The binder covered a largely hydrophobic surface of a PRELI/MSF1 domain-containing protein from Penicillium, spanning a short helix, the long C-terminal helix, and the neighbouring strands and loops.

Target sequence: MKVFSSACTFDYSWDEVSTANWRKYCPWNDKVTHVVGVDTLSRTVDPSTGILRTERLITCNQSVPQWVLTLLGGTTTSHVYEVSYVDPVSKKVTMCSNNLTWSNVLNVRETVTYQPSSIDPSATTQFTQEAKITALCGGWQKIKNKVEEASVERFRENAKIGREGFETVLEMSRRVFGEQRDLEKQKL

Starting minibinder, 68 residues: MRYRLYLYRLDDDHFILFLIDDDGDDLYEEFEGPLEDVRDIIDYYRDYFGDNLDEYRYYDLRFFRYRF

Predicted complex (target, then binder):
Amino acid sequence: MKVFSSACTFDYSWDEVSTANWRKYCPWNDKVTHVVGVDTLSRTVDPSTGILRTERLITCNQSVPQWVLTLLGGTTTSHVYEVSYVDPVSKKVTMCSNNLTWSNVLNVRETVTYQPSSIDPSATTQFTQEAKITALCGGWQKIKNKVEEASVERFRENAKIGREGFETVLEMSRRVFGEQRDLEKQKL
Amino acid sequence: MRYRLYLYRLDDDHFILFLIDDDGDDLYEEFEGPLEDVRDIIDYYRDYFGDNLDEYRYYDLRFFRYRF
């Protein structure tokens, strides 16, 4: 098992981030064109805490060169399972996800959090990300270690791209909806 | 002697190839690189080993790209 950890601060309020998070797979995000389906499996609110729990199935479809499919076989569809918790009292979003496709070959478990940043709690949001990556290659420890190391490196690089994509969603959300909020603030 | 080829795809142009000696259960070749280089290496070993390269596995693991 290898672990990737990352943290950053978005120059957006937690209200902006928690709302925009539901749009991260929208067409504004050109970094997620491989996502072809997002299905809400359940959504419930705990009446005692107000915590919103959402389960989603994320479907990815990616092209594979025909010579790869012909020679090696394989599929062009993959699935990721996601559970999220929105706590409106503590202002915390927690997202836990794992791959369903090839989970017996490579298991990736990700935990993401969004909270108001101590730098400026009303205007900035702290993001944290942790991924636990385990390769399963029978008794082949050398293959396991190499696949885990390369997967952590790829996850690190893709996490940067994912942040760029979400930043675009945040920027577009602010542009489309932020003017109305600013006018409302001025009236208060 | 028999060989197995395992191909892992971690991103659009990021592959890891393992060539395994089936009789010794030992790693013969390990390569990490782009699709074009991997294709050349596969073609080389298919020609070199012929019928002794008799098992292929492909794992497309590109679901990392969308995690945030």

All structures were computed, so every effect on binding described here is a prediction, not a measurement.

At the start, the binder's first three strands lay mainly against target Trp140 to Arg154, and its first helix covered target Trp67 and Leu71. Its aromatic tail, Phe63 to Phe68, contacted the target's strands and long helix. This design was the first reference, the best so far, from which each candidate was made and against which it was judged.

Mutating arginine 9 to glutamine and arginine 67 to phenylalanine appeared beneficial to predicted binding. Binder Arg67 had formed a salt bridge with target Glu110 and a hydrogen bond with Ser97. The phenylalanine gave these up but rested against target Val80, Ser97, Asn98, Val108, Glu110 and Phe155, suggesting that this partly nonpolar site preferred a ring to a charge. Binder position 9 went from marginal contact to nothing steady. This candidate became the reference.

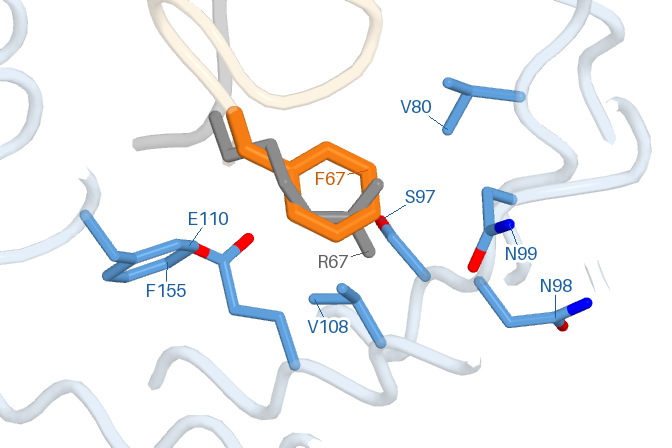
Arginine 67 to phenylalanine, with the old side chain gray, the new one orange, and target residues including Val80, Glu110 and Phe155 blue. Only one of the repeated predictions is pictured each time, with dashes for its possible hydrogen bonds; the discussion ignores those that don't recur across predictions.

With arginine 39 to asparagine and aspartate 60 to isoleucine, predicted affinity fell sharply. The shorter asparagine scarcely reached target Trp67, on which the arginine had rested. The isoleucine gained contact with target Val64, but the binder's first strand lost its packing on target Leu72 and Ile143, which may have outweighed that gain.

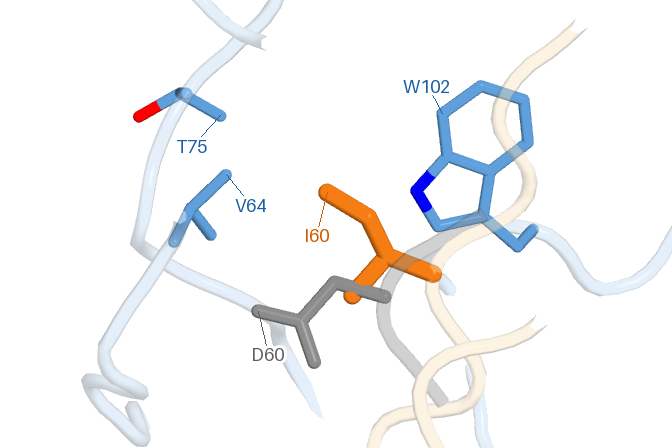
Aspartate 60 to isoleucine, beside target Val64, Thr75 and Trp102.

By the calculation, isoleucine 16 to tyrosine with aspartate 60 to valine appeared to compromise binding severely. Binder Ile16 had lain against target Lys146, while binder Asp60 had only grazed the surface. The candidate could not be placed reliably on the target, so no new contacts were available to explain the result.

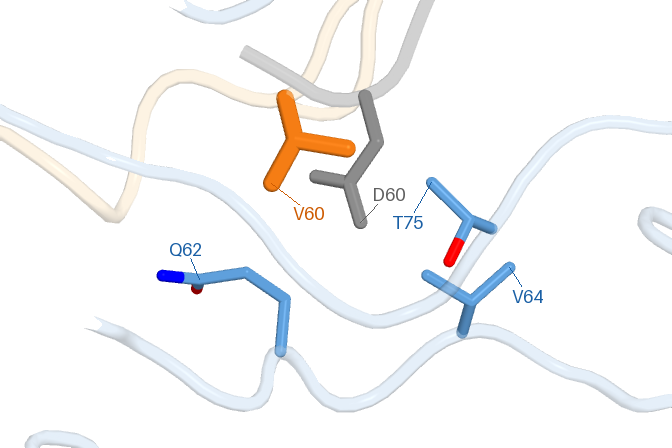
Aspartate 60 to valine, with target Gln62, Val64 and Thr75.

With arginine 46 to leucine and arginine 62 to serine, the binder was predicted to hold the target less firmly. The leucine preserved contact with target Leu71. The serine still hydrogen-bonded to target Gln62 but lacked the arginine's bond to the backbone of target Ser63, a possible cost of its shorter reach.

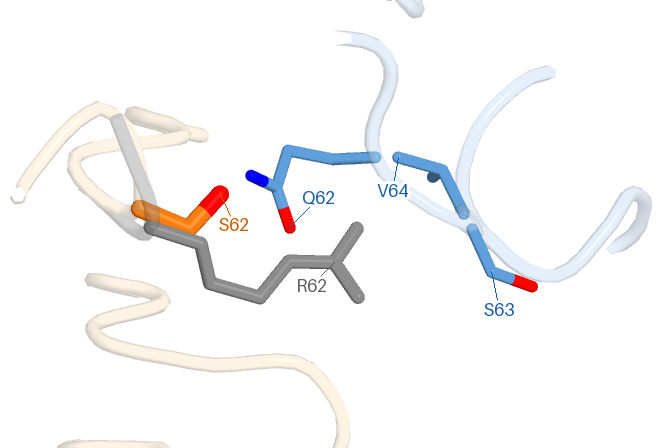
Arginine 62 to serine, near target Gln62, Ser63 and Val64.

In the modelled complex, tyrosine 6 to isoleucine with leucine 35 to glutamate was an affinity-enhancing change. The glutamate kept the leucine's packing against target Pro65 and Trp67 and added a hydrogen bond to that tryptophan, whose ring NH suits a carboxylate. This plausibly offset the contact with target Cys137 lost at binder position 6, although neither mutation was tested alone. Both entered the reference.

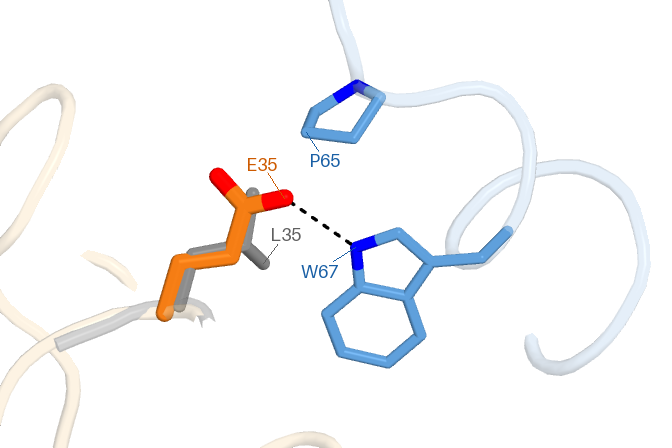
Leucine 35 to glutamate, beside target Pro65 and Trp67.

With isoleucine 16 to leucine and leucine 27 to valine in place, the binder was predicted to underperform the reference by a wide margin. Binder position 16 shifted from target Ala150 to Lys146 and Val147, and the smaller valine kept target Ile143 but lost Lys142. Binder His14 also lost its hydrogen bond to target Arg154. Even conservative swaps seemed able to disturb the fit along this helix.

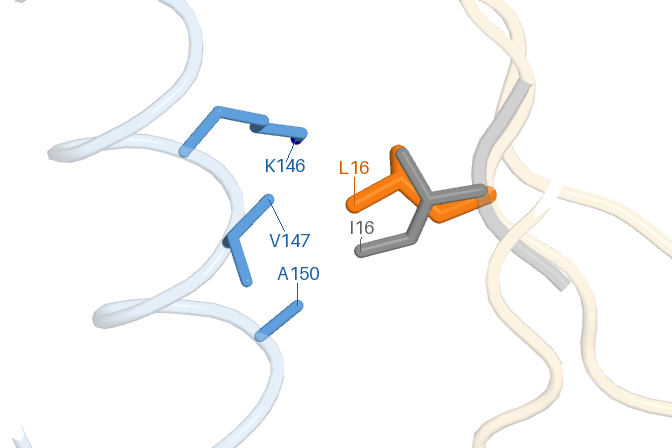
Isoleucine 16 to leucine, facing target Lys146, Val147 and Ala150.

Mutating arginine 39 to methionine and arginine 65 to histidine appeared detrimental to computed binding. The methionine still covered target Trp67. The histidine exchanged packing on target His34 and Asn158 for a hydrogen bond to Asn158, and its binder neighbours Phe64 and Tyr66 shed contacts, hinting at a looser tail.

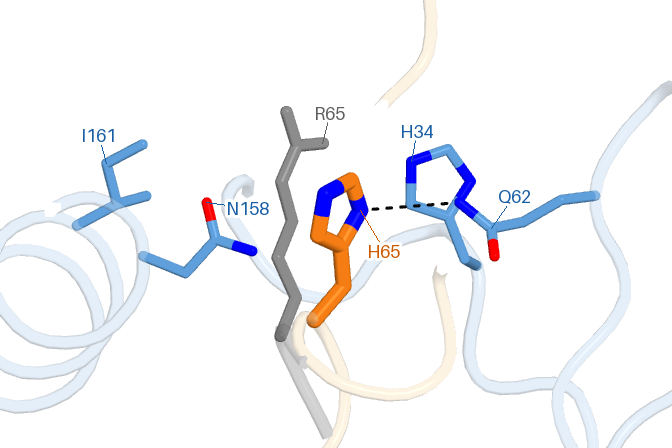
Arginine 65 to histidine, among target His34, Gln62, Asn158 and Ile161.

With isoleucine 20 to valine, aspartate 25 to glutamate and arginine 62 to glycine, expected affinity fell. The valine no longer reached target Ile143, the glutamate only brushed target Trp140, and the glycine lost the hydrogen bonds to target Gln62 and Ser63. Binder Asp60 and Gln9 picked up bonds to those same residues, apparently without making up the difference.

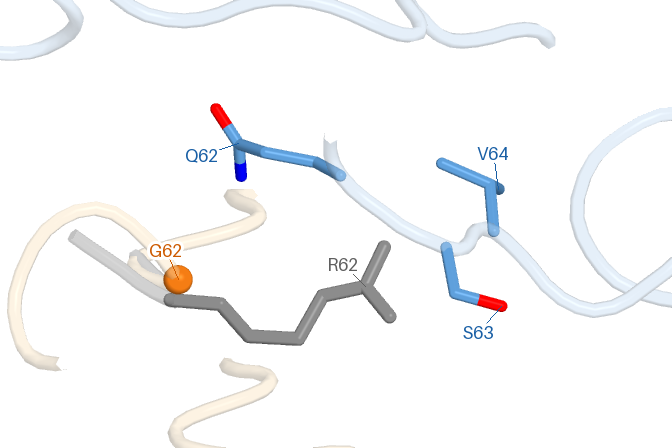
Arginine 62 to glycine, near target Gln62, Ser63 and Val64.

By the calculation, leucine 10 to phenylalanine, aspartate 54 to tyrosine and arginine 57 to glutamate together appeared to boost binding. The leucine had touched target Ala150, whereas the broader ring spread over Val147, Ala150, Ser151 and Arg154. Binder positions 54 and 57 had no lasting target contact before or after, making the ring the likeliest contributor, though an unproven one. All three mutations were carried into the reference.

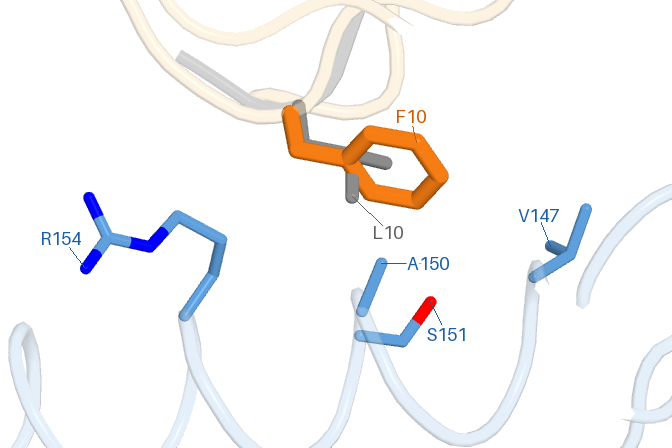
Leucine 10 to phenylalanine, facing target Val147, Ala150, Ser151 and Arg154.

With phenylalanine 18 to lysine and phenylalanine 68 to leucine, the modelled binder held the target far less firmly. Binder Phe18 had covered target Ile143 and Lys146. The lysine kept only Ile143 and brought a positive charge toward a lysine-rich stretch, while binder Tyr8 and Ile20 lost their hold on target Ile143. The leucine retained most of the terminal contacts, so suspicion fell mainly on position 18.

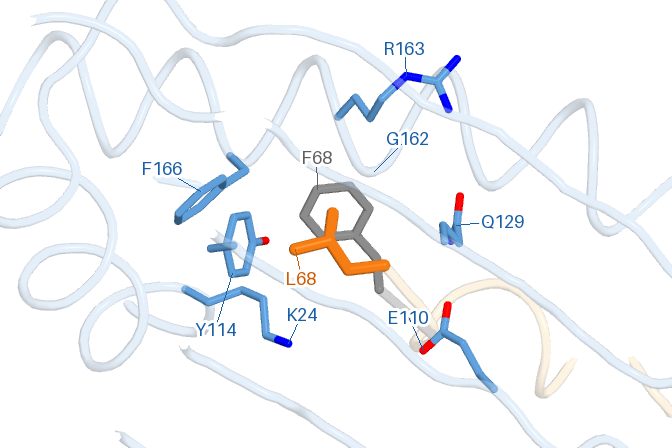
Phenylalanine 68 to leucine, among target Lys24, Glu110, Arg163 and Phe166.

In the modelled complex, arginine 46 to aspartate with phenylalanine 68 to tyrosine was roughly affinity-neutral. The aspartate lost target Leu71. The tyrosine kept a backbone hydrogen bond to target Glu110 but leaned on Lys24 instead of Phe127, Gly162, Arg163 and Phe166. The contacts did not explain why these losses cost so little, and the reference was retained.

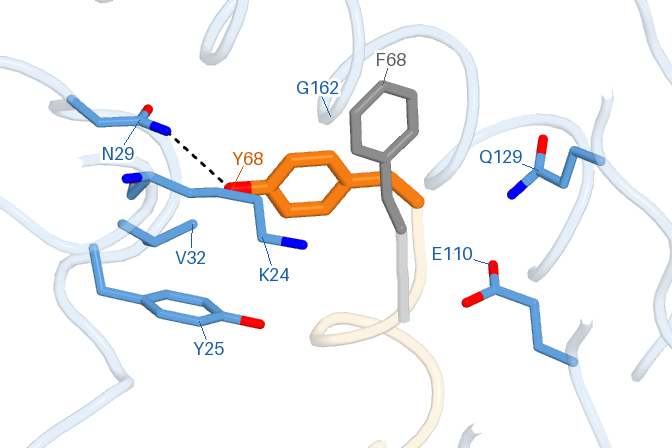
Phenylalanine 68 to tyrosine, among target Lys24, Tyr25, Glu110 and Gly162.

With glutamate 30 to glutamine, glutamate 35 to aspartate and leucine 61 to aspartate in place, the binder was predicted to fall far short of the reference. The original residues had supplied, respectively, a salt bridge to target Lys142, a hydrogen bond to target Trp67, and packing on target Trp102 and Leu106. No dependable bound arrangement emerged, so a penalty for putting charge on that last, nonpolar patch remained conjecture.

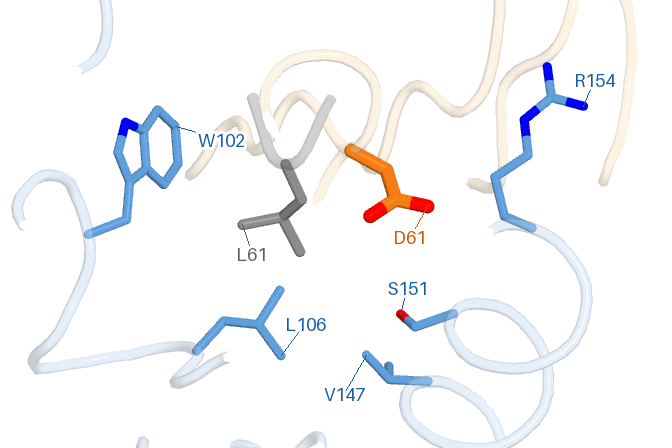
Leucine 61 to aspartate, with target Trp102, Leu106 and Val147.

Mutating phenylalanine 63 to tyrosine and phenylalanine 67 to valine appeared detrimental to predicted binding. The tyrosine gained a hydrogen bond to target Asn99 but left Leu106 and Val108. The valine lost the ring's broad contact with the target strands and Phe155, probably because it was too small to fill the site.

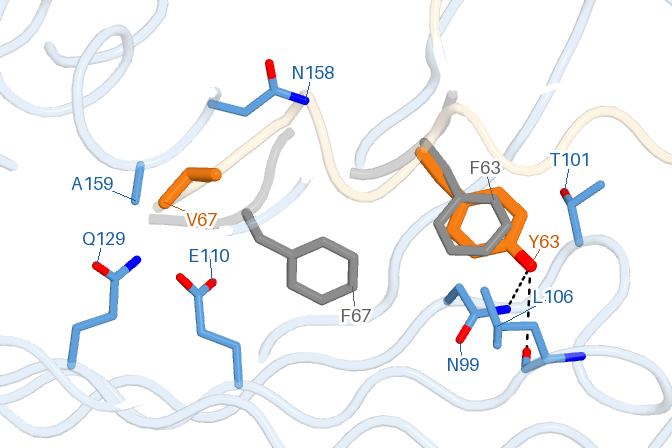
Phenylalanine 63 to tyrosine and phenylalanine 67 to valine, with target Asn99, Leu106, Glu110 and Asn158.

With leucine 27 to glutamine and phenylalanine 64 to tryptophan, computed affinity fell. The glutamine lost contact with target Trp140. The tryptophan kept target Arg154 and Phe155 but traded Leu106, Val108 and Ser151 for Asn158 and Ile161, as though too bulky for the space between strand and helix.

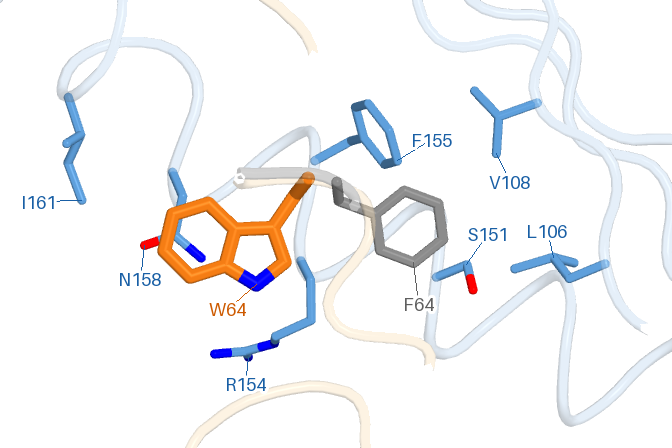
Phenylalanine 64 to tryptophan, among target Leu106, Val108, Phe155 and Ile161.

By the calculation, isoleucine 42 to valine with phenylalanine 68 to methionine appeared about neutral for binding. The valine still touched target Trp67. The flexible, nonpolar methionine retained target Phe127, Arg163 and Phe166 and the backbone bond to Glu110, apparently standing in for the ring. Neither mutation was carried forward.

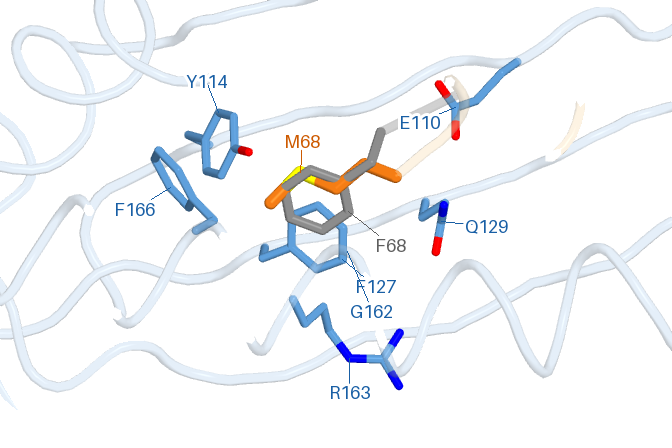
Phenylalanine 68 to methionine, among target Glu110, Phe127, Arg163 and Phe166.

The best design overall was the last reference, carrying Ile6, Gln9, Phe10, Glu35, Tyr54, Glu57 and Phe67. It was predicted to bind far better than the start, with a confidently modelled interface.

Final sequence: MRYRLILYQFDDDHFILFLIDDDGDDLYEEFEGPEEDVRDIIDYYRDYFGDNLYEYEYYDLRFFRYFF

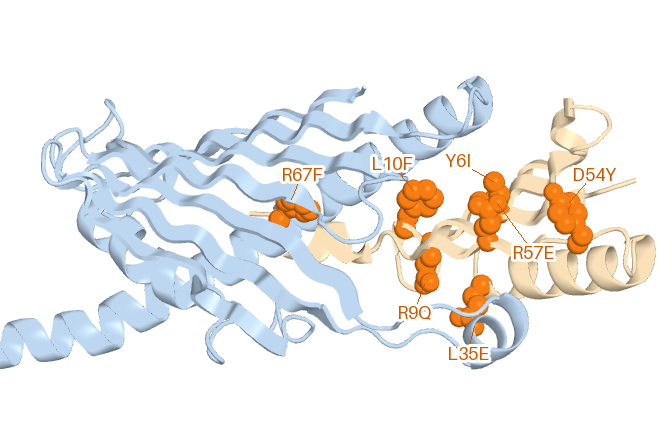
The whole final complex, with the target pale blue, the binder pale orange, and side chains that differ from the start as orange spheres.

The predictions favored broad nonpolar contact edged with hydrogen bonds, although mutations always came in groups and preferences at single positions were inferred. In the binder's tail, they favored phenylalanines at 63, 64 and 67 against the target's strands and long helix, supported by leucine at 61. Along that helix, they favored binder Phe10, Ile16, Phe18 and Ile20. The preferred polar partners were binder Glu35 for target Trp67, and binder Arg62 and Arg65 for the target loop around Gln62. Binder positions 42, 46 and 68 seemed more tolerant. The changes to avoid were new charge at binder 18 or 61, a small side chain at 62 or 67, extra bulk at 64, and possibly a branched hydrophobic residue in place of Asp60.